# A minibinder against a Ruoffia lysin domain protein

The target is a bacteriophage lysin domain-containing protein from Ruoffia, and the sequence used may be a single domain of it. The binding site is a largely hydrophobic patch of helix and loop with a polar rim. Every structure and outcome here was computed by a prediction model, and none has been tested experimentally.

Target sequence: MASRTAVIQWYLDHEGKVTYAKSKEKRCGPDSYDSASAMFSALIAGRFLPYGSGLGSMSLLLQLDNVLLHEIKRNEIQAGDIFIAGFKRKHLSEHAYTGVALDFHNVIYCIEDADGIIRTTNHGWSSRSVKWYRLAEPIDTDFKPRKFISGKTVFVR

Starting binder, 64 residues: MALFIRQEGGNYRLELRDYKPSSSDEDFSMEDYFKFLKEVARYHGDKKLLAFLEKAEAEYKKSQ

Structure prediction before any mutation:
């Protein structure tokens, strides 16, 4: 069953215990992660993604927009919401990163500058470079179809 | 390059946006993105999204 608490717990369990690495050889744990592979690991631990999913990339995480990730306003942040930071115009910069909210003011994330997983505040973060998302709620126990993803249909551009 | 699912007038559509990876991860092909999104839709039991993705993937392949 899907659990936002388990997403947070994955980060807490690894806080101060892993290093940051982007290389294909090291980024997928257990000793090192990059920002995206930590998030995918947490989403798998939270059962928002199936066991055996690859540990992705920042680009692949963005593909979950309107699937698993539903954008929220900054004033709606709750524990278990996630952010994606480092947008420049319409695309992610090479410095983009992601993490999970512990509460309205605090996040935990894997980042190069800290060489691993640390907590920090979101105070002063720009809404132009950071977007916030809520993980889809009805997933938590039995793979029910998500009711708000009912939309219909359509075409490829 | 990134794909987004949008709802327009009661229909889904894919929107291509110029997003570039920020990590050392390689770019995913369009086939990889469709495969991933279908896996997620199947995992969540979202039959309507899965049907949309199958149609979109078929149209993408025809355009190649």
């Amino acid at each position: 069953m899907a659990s936002r608490t388990a997403v947070i717990q994955w980060y807490l369990d690894h806080e101060g215990k892993v290093t940051y690495a982007k290389s294909k050889e090291k980024r997928c744990g257990p000793d090192s992660y990059d920002s995206a592979s930590a998030m995918f690991s947490a989403l798998i631990a939270g059962r928002f993604l199936p066991y055996g999913s690859g540990l992705g990339s920042m680009s692949l995480l963005l593909q979950l927009d309107n699937v698993l990730l539903h954008e929220i306003k900054r004033n709606e942040i709750q524990a278990g919401d996630i952010f994606i930071a480092g947008f420049k115009r319409k695309h992610l910069s090479e410095h983009a990163y992601t993490g999970v909210a512990l509460d309205f003011h605090n996040v935990i994330y894997c980042i190069e500058d800290a060489d691993g997983i640390i907590r920090t505040t979101n105070h002063g973060w720009s809404s132009r470079s950071v977007k916030w998302y809520r993980l889809a709620e009805p997933i938590d126990t039995d793979f029910k179809p998500r009711k708000f993803i009912s939309g219909k249909t359509v075409f490829v551009r | 390059m990134a794909l987004f699912i949008r709802q327009e007038g009661g229909n889904y559509r894919l929107e291509l946006r110029d997003y570039k990876p920020s990590s050392s991860d390689e770019d995913f092909s369009m086939e990889d993105y469709f495969k991933f999104l279908k896996e997620v839709a199947r995992y969540h039991g979202d039959k309507k999204l899965l049907a949309f993705l199958e149609k979109a993937e078929a149209e993408y392949k025809k355009s190649q």

In the starting model, F36, V40 and Y43 of binder helix 1 covered the patch, which includes target F40, L49, L60, L64 and V67. Binder strand 1 ran along target L62 to N66, and a binder loop lay near target L60 and H91. At each step, a script made changes to the parent, the best design so far, and the result was compared with that parent.

## The hydrophobic patch and its borders

Step 1, L3F in strand 1, left predicted binding about the same, and the parent was kept. L3 had hydrogen-bonded to target Q63 through the backbone, whereas F3 only grazed that residue. The binder moved and its F28 reached target G56, with no net benefit.

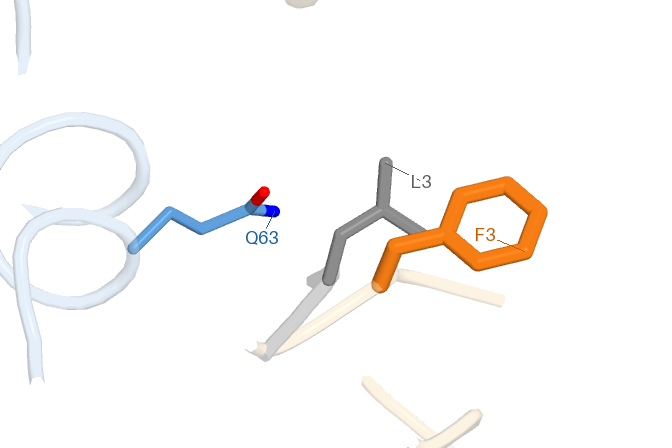
L3F near target Q63, with the old side chain in gray, the new one in orange and target residues in blue. The close-ups each come from a single predicted structure, whose polar contacts are dashed; a bond that most other predictions lack is treated as absent in the text.

Step 2, Y12W/F36K, was predicted to destabilize the complex and was dropped. Y12 in strand 2 had no consistent target contact, but F36 in helix 1 had rested against target F40, L60 and L64. The variant could not be placed with confidence, so its contacts are unknown. Burying a charge among those hydrophobic residues is a likely cost, although neither change was tried alone.

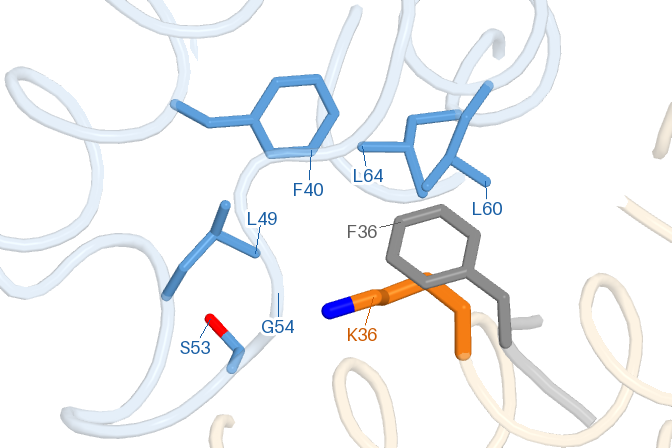
F36K with target F40, L49, L60 and L64.

With F28Y in the loop, step 3, predicted binding was much stronger, and this design became the parent. F28 had lain against target L60, and Y28 kept that contact while adding target S57. Tyrosine plausibly suits this border, offering a ring to the leucine and a hydroxyl to more polar surroundings. The binder also shifted: its R6 and E15 met target F148, its K20 formed a backbone hydrogen bond to target H91, and its V40 and L49 left target V67.

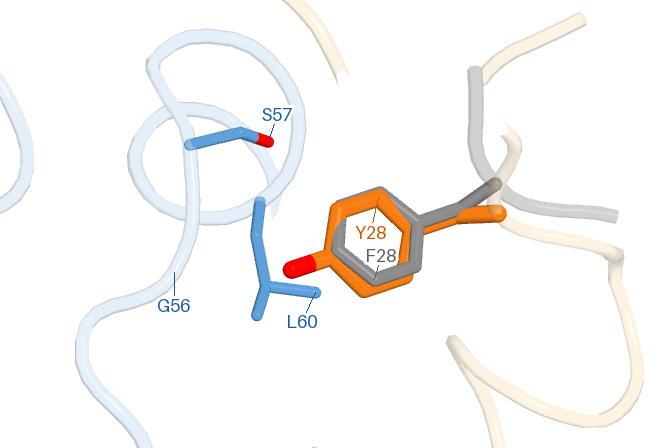
F28Y with target G56, S57 and L60.

Step 4, Y43F in helix 1, made no real difference to predicted binding and was not kept. Removing the hydroxyl cost a hydrogen bond to the backbone of target R47, but the ring still lay along target R47 to P50, suggesting that it does most of the work. The contacts with target F148 and the bond from binder K20 also disappeared as the binder moved, so these seem dispensable.

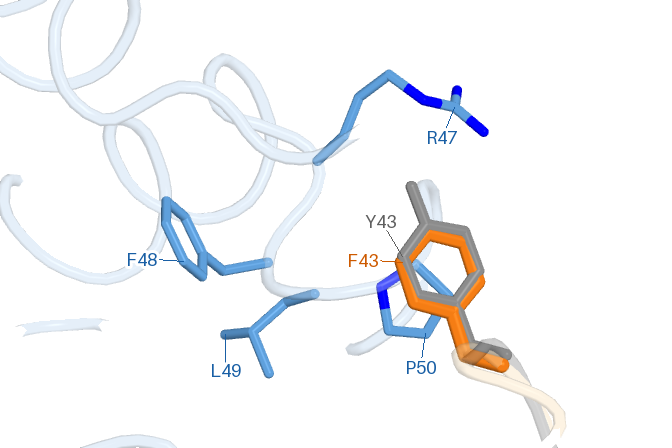
Y43F with target R47, F48, L49 and P50.

## Around the strands

Predicted binding was weaker in step 5, R6Q/L37A, and the pair was discarded. R6 in strand 1 had lain against target F148, while Q6 only brushed target N66. L37 in helix 1 had leaned on target Q63, while A37 made marginal contact with target V67. The binder settled differently, gaining some contacts and losing others. Shorter side chains may have filled the interface less well, but the cost cannot be assigned to either change.

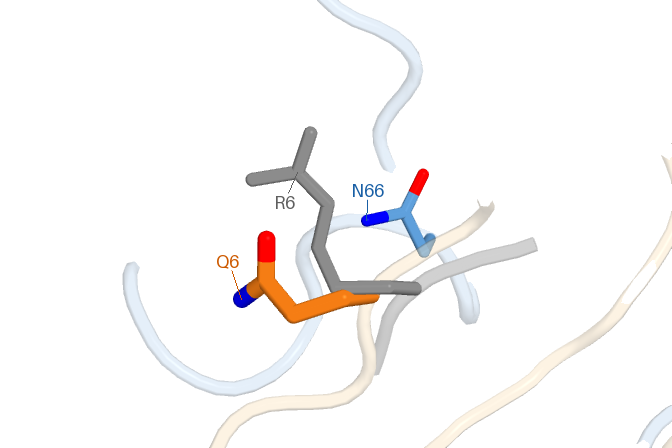
R6Q near target N66, with the old binder overlaid on the new pose.

Step 6, E15R in strand 2, had little effect on the predicted stability of the complex, so the parent stayed. E15 had touched target F148, whereas R15 found no lasting partner. Several strand 1 contacts lapsed, and binder R17 came near the like charge of target K90. The contacts do not explain why this was tolerated.

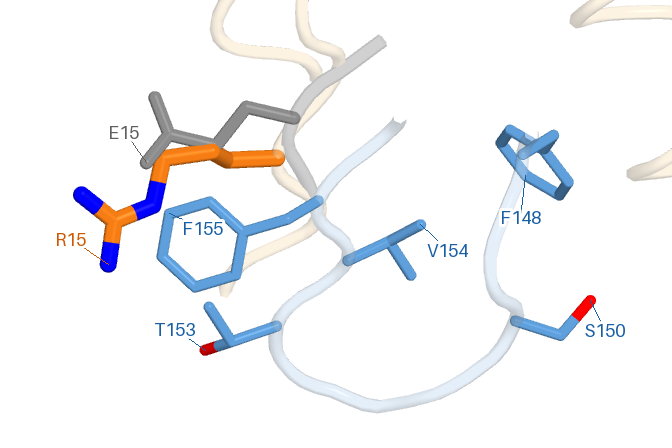
E15R with target F148, T153 and F155.

For D18Y in the loop, step 7, predicted binding was also essentially unchanged, and the change was set aside. D18 had made a backbone hydrogen bond to target H91. In the shifted complex, Y18 did not engage the target, so the added ring apparently had no surface to cover.

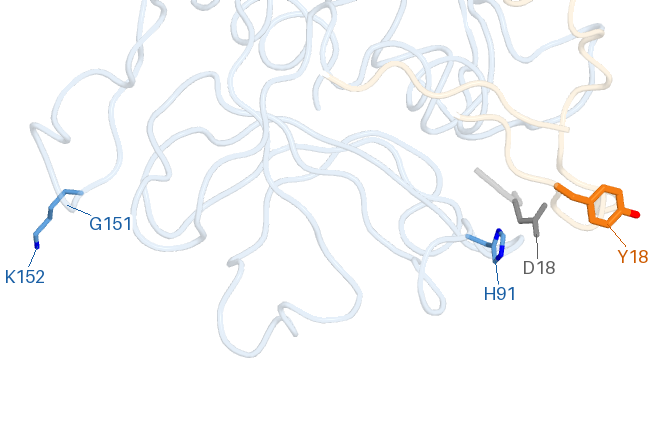
D18Y with target H91, G151 and K152.

Step 8, E8A in strand 1, was predicted neither to stabilize nor to destabilize the complex and was not retained. E8 had rested against target P145, and A8 only skimmed target F143. The binder moved and lost hydrogen bonds to target H91 and E94, again suggesting that these outer contacts contribute little.

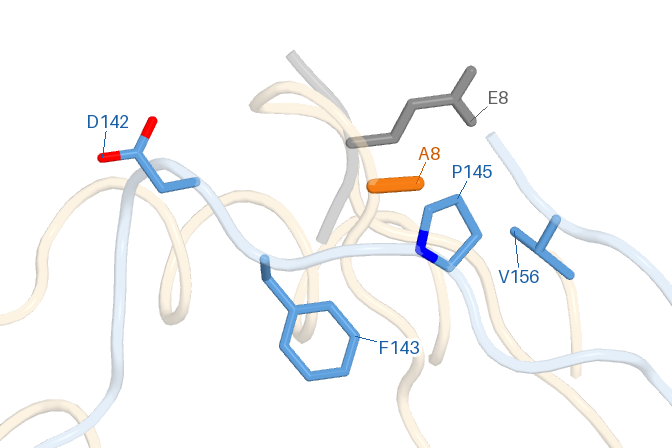
E8A with target D142, F143 and P145.

## The helices and the adjoining loop

Step 9, Y33Q in helix 1, was predicted to stabilize the complex and gave a new parent. Y33 had pressed against target L60 and Q63, whereas Q33 hydrogen-bonded to Q63. A slimmer side chain with a matching amide may suit this spot better than a ring. As the binder resettled, its F4, I5 and V40 gained contact with target Q63, N66 and L49, respectively, while its R6 and E15 left target F148.

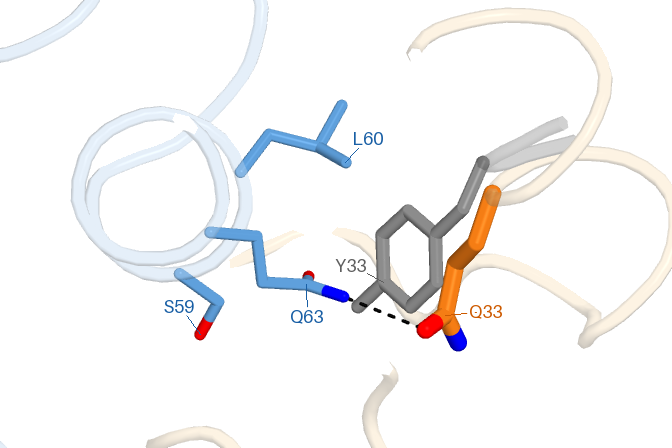
Y33Q with target S59, L60 and Q63.

After A51M in helix 2, step 10, predicted binding stayed level, and the change was not adopted. A51 had no regular target contact, while the longer M51 reached target F143. The binder shifted and made further new contacts, including hydrogen bonds from its D25 to the backbone of target M58 and S59. Why these brought no gain is unclear.

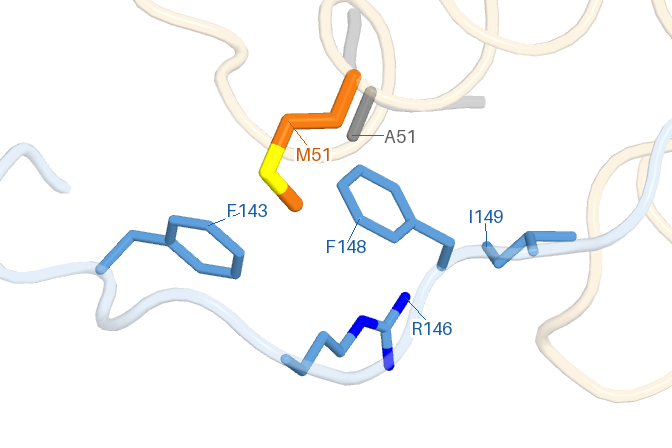
A51M with target F143, F148 and I149.

Step 11, K47R in helix 2, left predicted binding much as it was and was not kept. K47 had formed a salt bridge with target D140, but R47 in the repositioned binder had no stable contact. An exposed salt bridge competes with water, which may be why its loss went unnoticed.

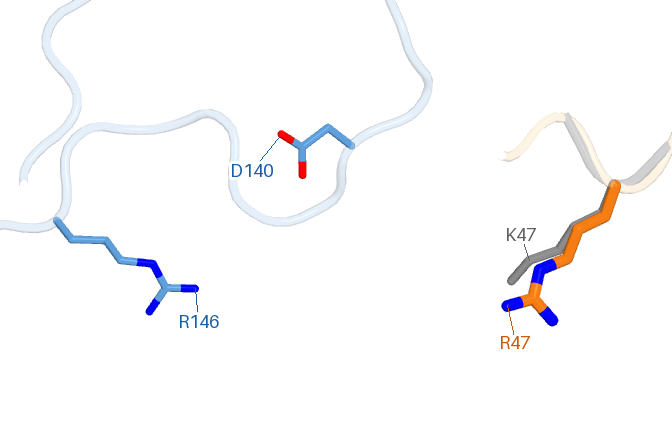
K47R with target D140 and R146.

Y19Q in the loop, step 12, produced no clear change in predicted binding either, and the parent stood. Y19 had hydrogen-bonded to target S59 and lain against both S59 and H91. Q19 hardly reached S59, and binder D25 lost its own bond to that serine as the binder moved. The tyrosine thus seemed less important than its contacts implied.

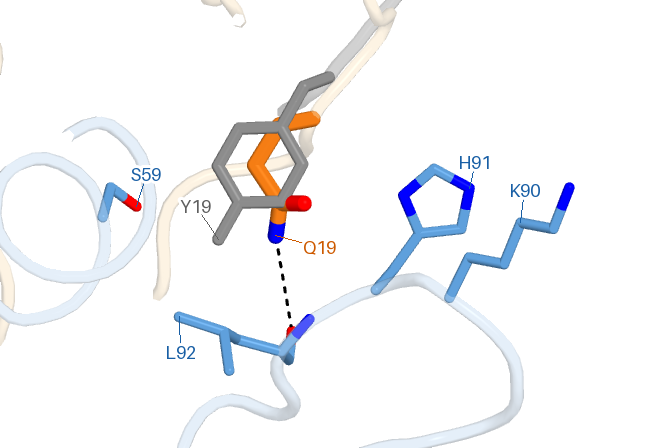
Y19Q with target S59, K90 and H91.

Step 13, E54F in helix 2, was neutral for predicted binding and was dropped. The binder shifted, but neither side chain held a contact with the target, so the phenylalanine presumably had nothing to bury itself against.

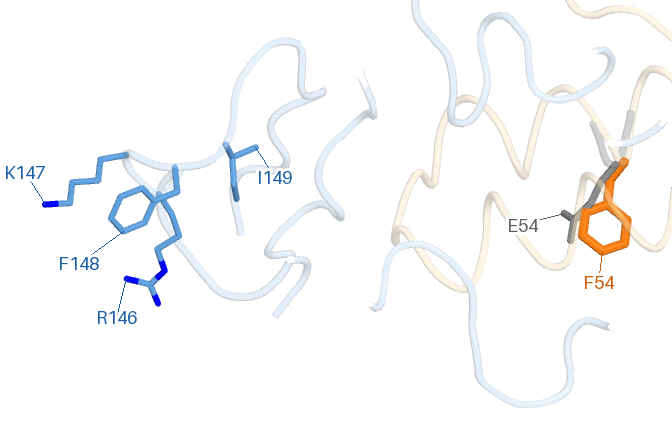
E54F with target R146, K147 and F148.

## The strands and the loop beside target S59

Step 14, I5Y/D25Y, was predicted to destabilize the complex severely and was rejected. In strand 1, Y5 kept the backbone hydrogen bond to target N66 and the contacts with N66 and V67, and added target F148. In the loop, D25 had touched target S57 and hydrogen-bonded to target S59. Y25 stayed against S57 but lost that bond, reaching target R27 and D34 instead. Binder Y19 and S24 also lost contacts as the binder moved. A bulky ring may have dislodged the loop, though crowding at position 5 could equally be responsible.

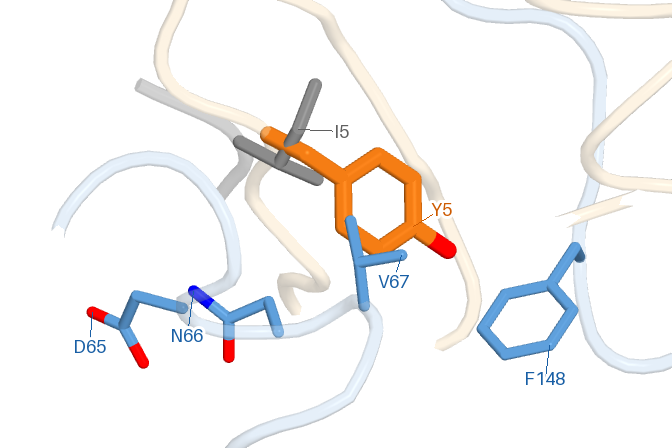
I5Y with target D65, N66, V67 and F148.

With R13E in strand 2, step 15, predicted binding was about equal to that of the parent, which was retained. Neither residue engaged the target consistently. Binder R6 lost its salt bridge to target D65 at no evident cost.

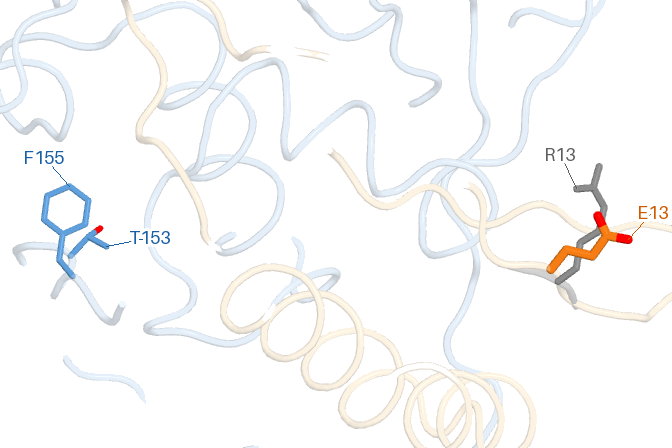
R13E with target T153 and F155.

Predicted binding was stronger in step 16, L3I/D25E, and both changes were kept. I3 preserved the backbone hydrogen bond to target Q63, and its branched side chain is generally well suited to a strand. E25 retained the contact with target S57 and the bond to S59, and added a bond to the backbone of target M58, perhaps through its longer reach. Binder S24 also gained a hydrogen bond to target K22. The new contacts point toward the loop, but neither change was isolated.

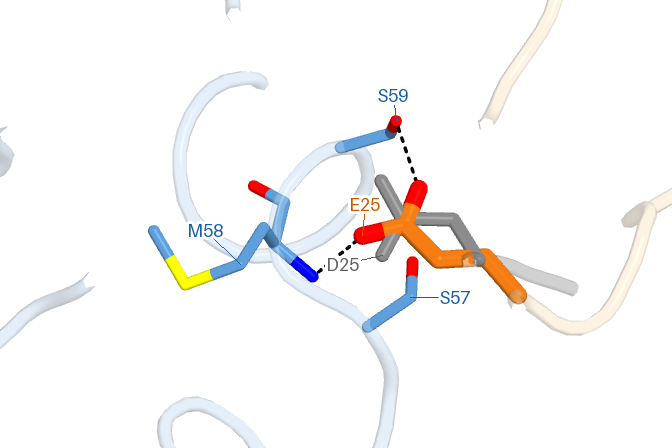
D25E with target S57, M58 and S59.

## What the target wants from a binder

The best design came from step 16 and carried L3I/D25E/F28Y/Y33Q. Its predicted binding was much stronger than that of the starting binder, and its interface was modelled with confidence.

Final binder: MAIFIRQEGGNYRLELRDYKPSSSEEDYSMEDQFKFLKEVARYHGDKKLLAFLEKAEAEYKKSQ

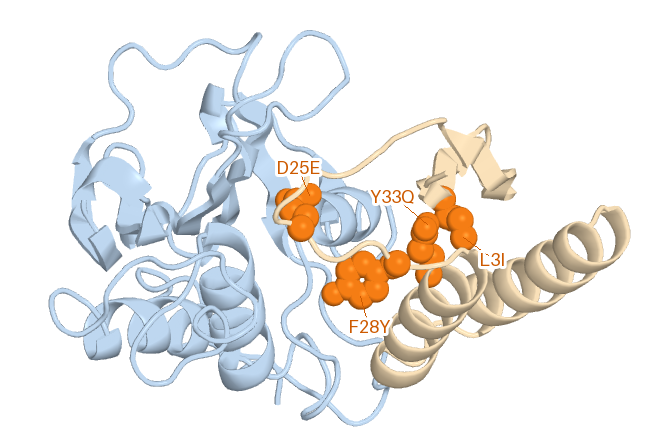
The final complex, with the target in pale blue, the binder in pale orange and side chains that differ from the start as orange spheres.

The predictions favor a hydrophobic face on binder helix 1, with F36 over target F40, L60 and L64, V40 over target L49, L64 and V67, and either tyrosine or phenylalanine at position 43 along target R47 to P50. Binder strand 1 anchored the neighboring edge through backbone hydrogen bonds from I3 and I5 to target Q63 and N66.

The clearest predicted gains came where the patch turns polar: tyrosine at binder position 28 beside target L60, and glutamine at position 33 bonding to target Q63. Glutamate at position 25, facing target S57 to S59, was favored together with isoleucine at position 3.

The predictions argue against lysine at binder position 36, shortening positions 6 and 37, and tyrosines at positions 5 and 25, though each of these was seen only in a paired change. Single changes on helix 2, on strand 2 or toward target H91, F143 and F148 brought no predicted benefit.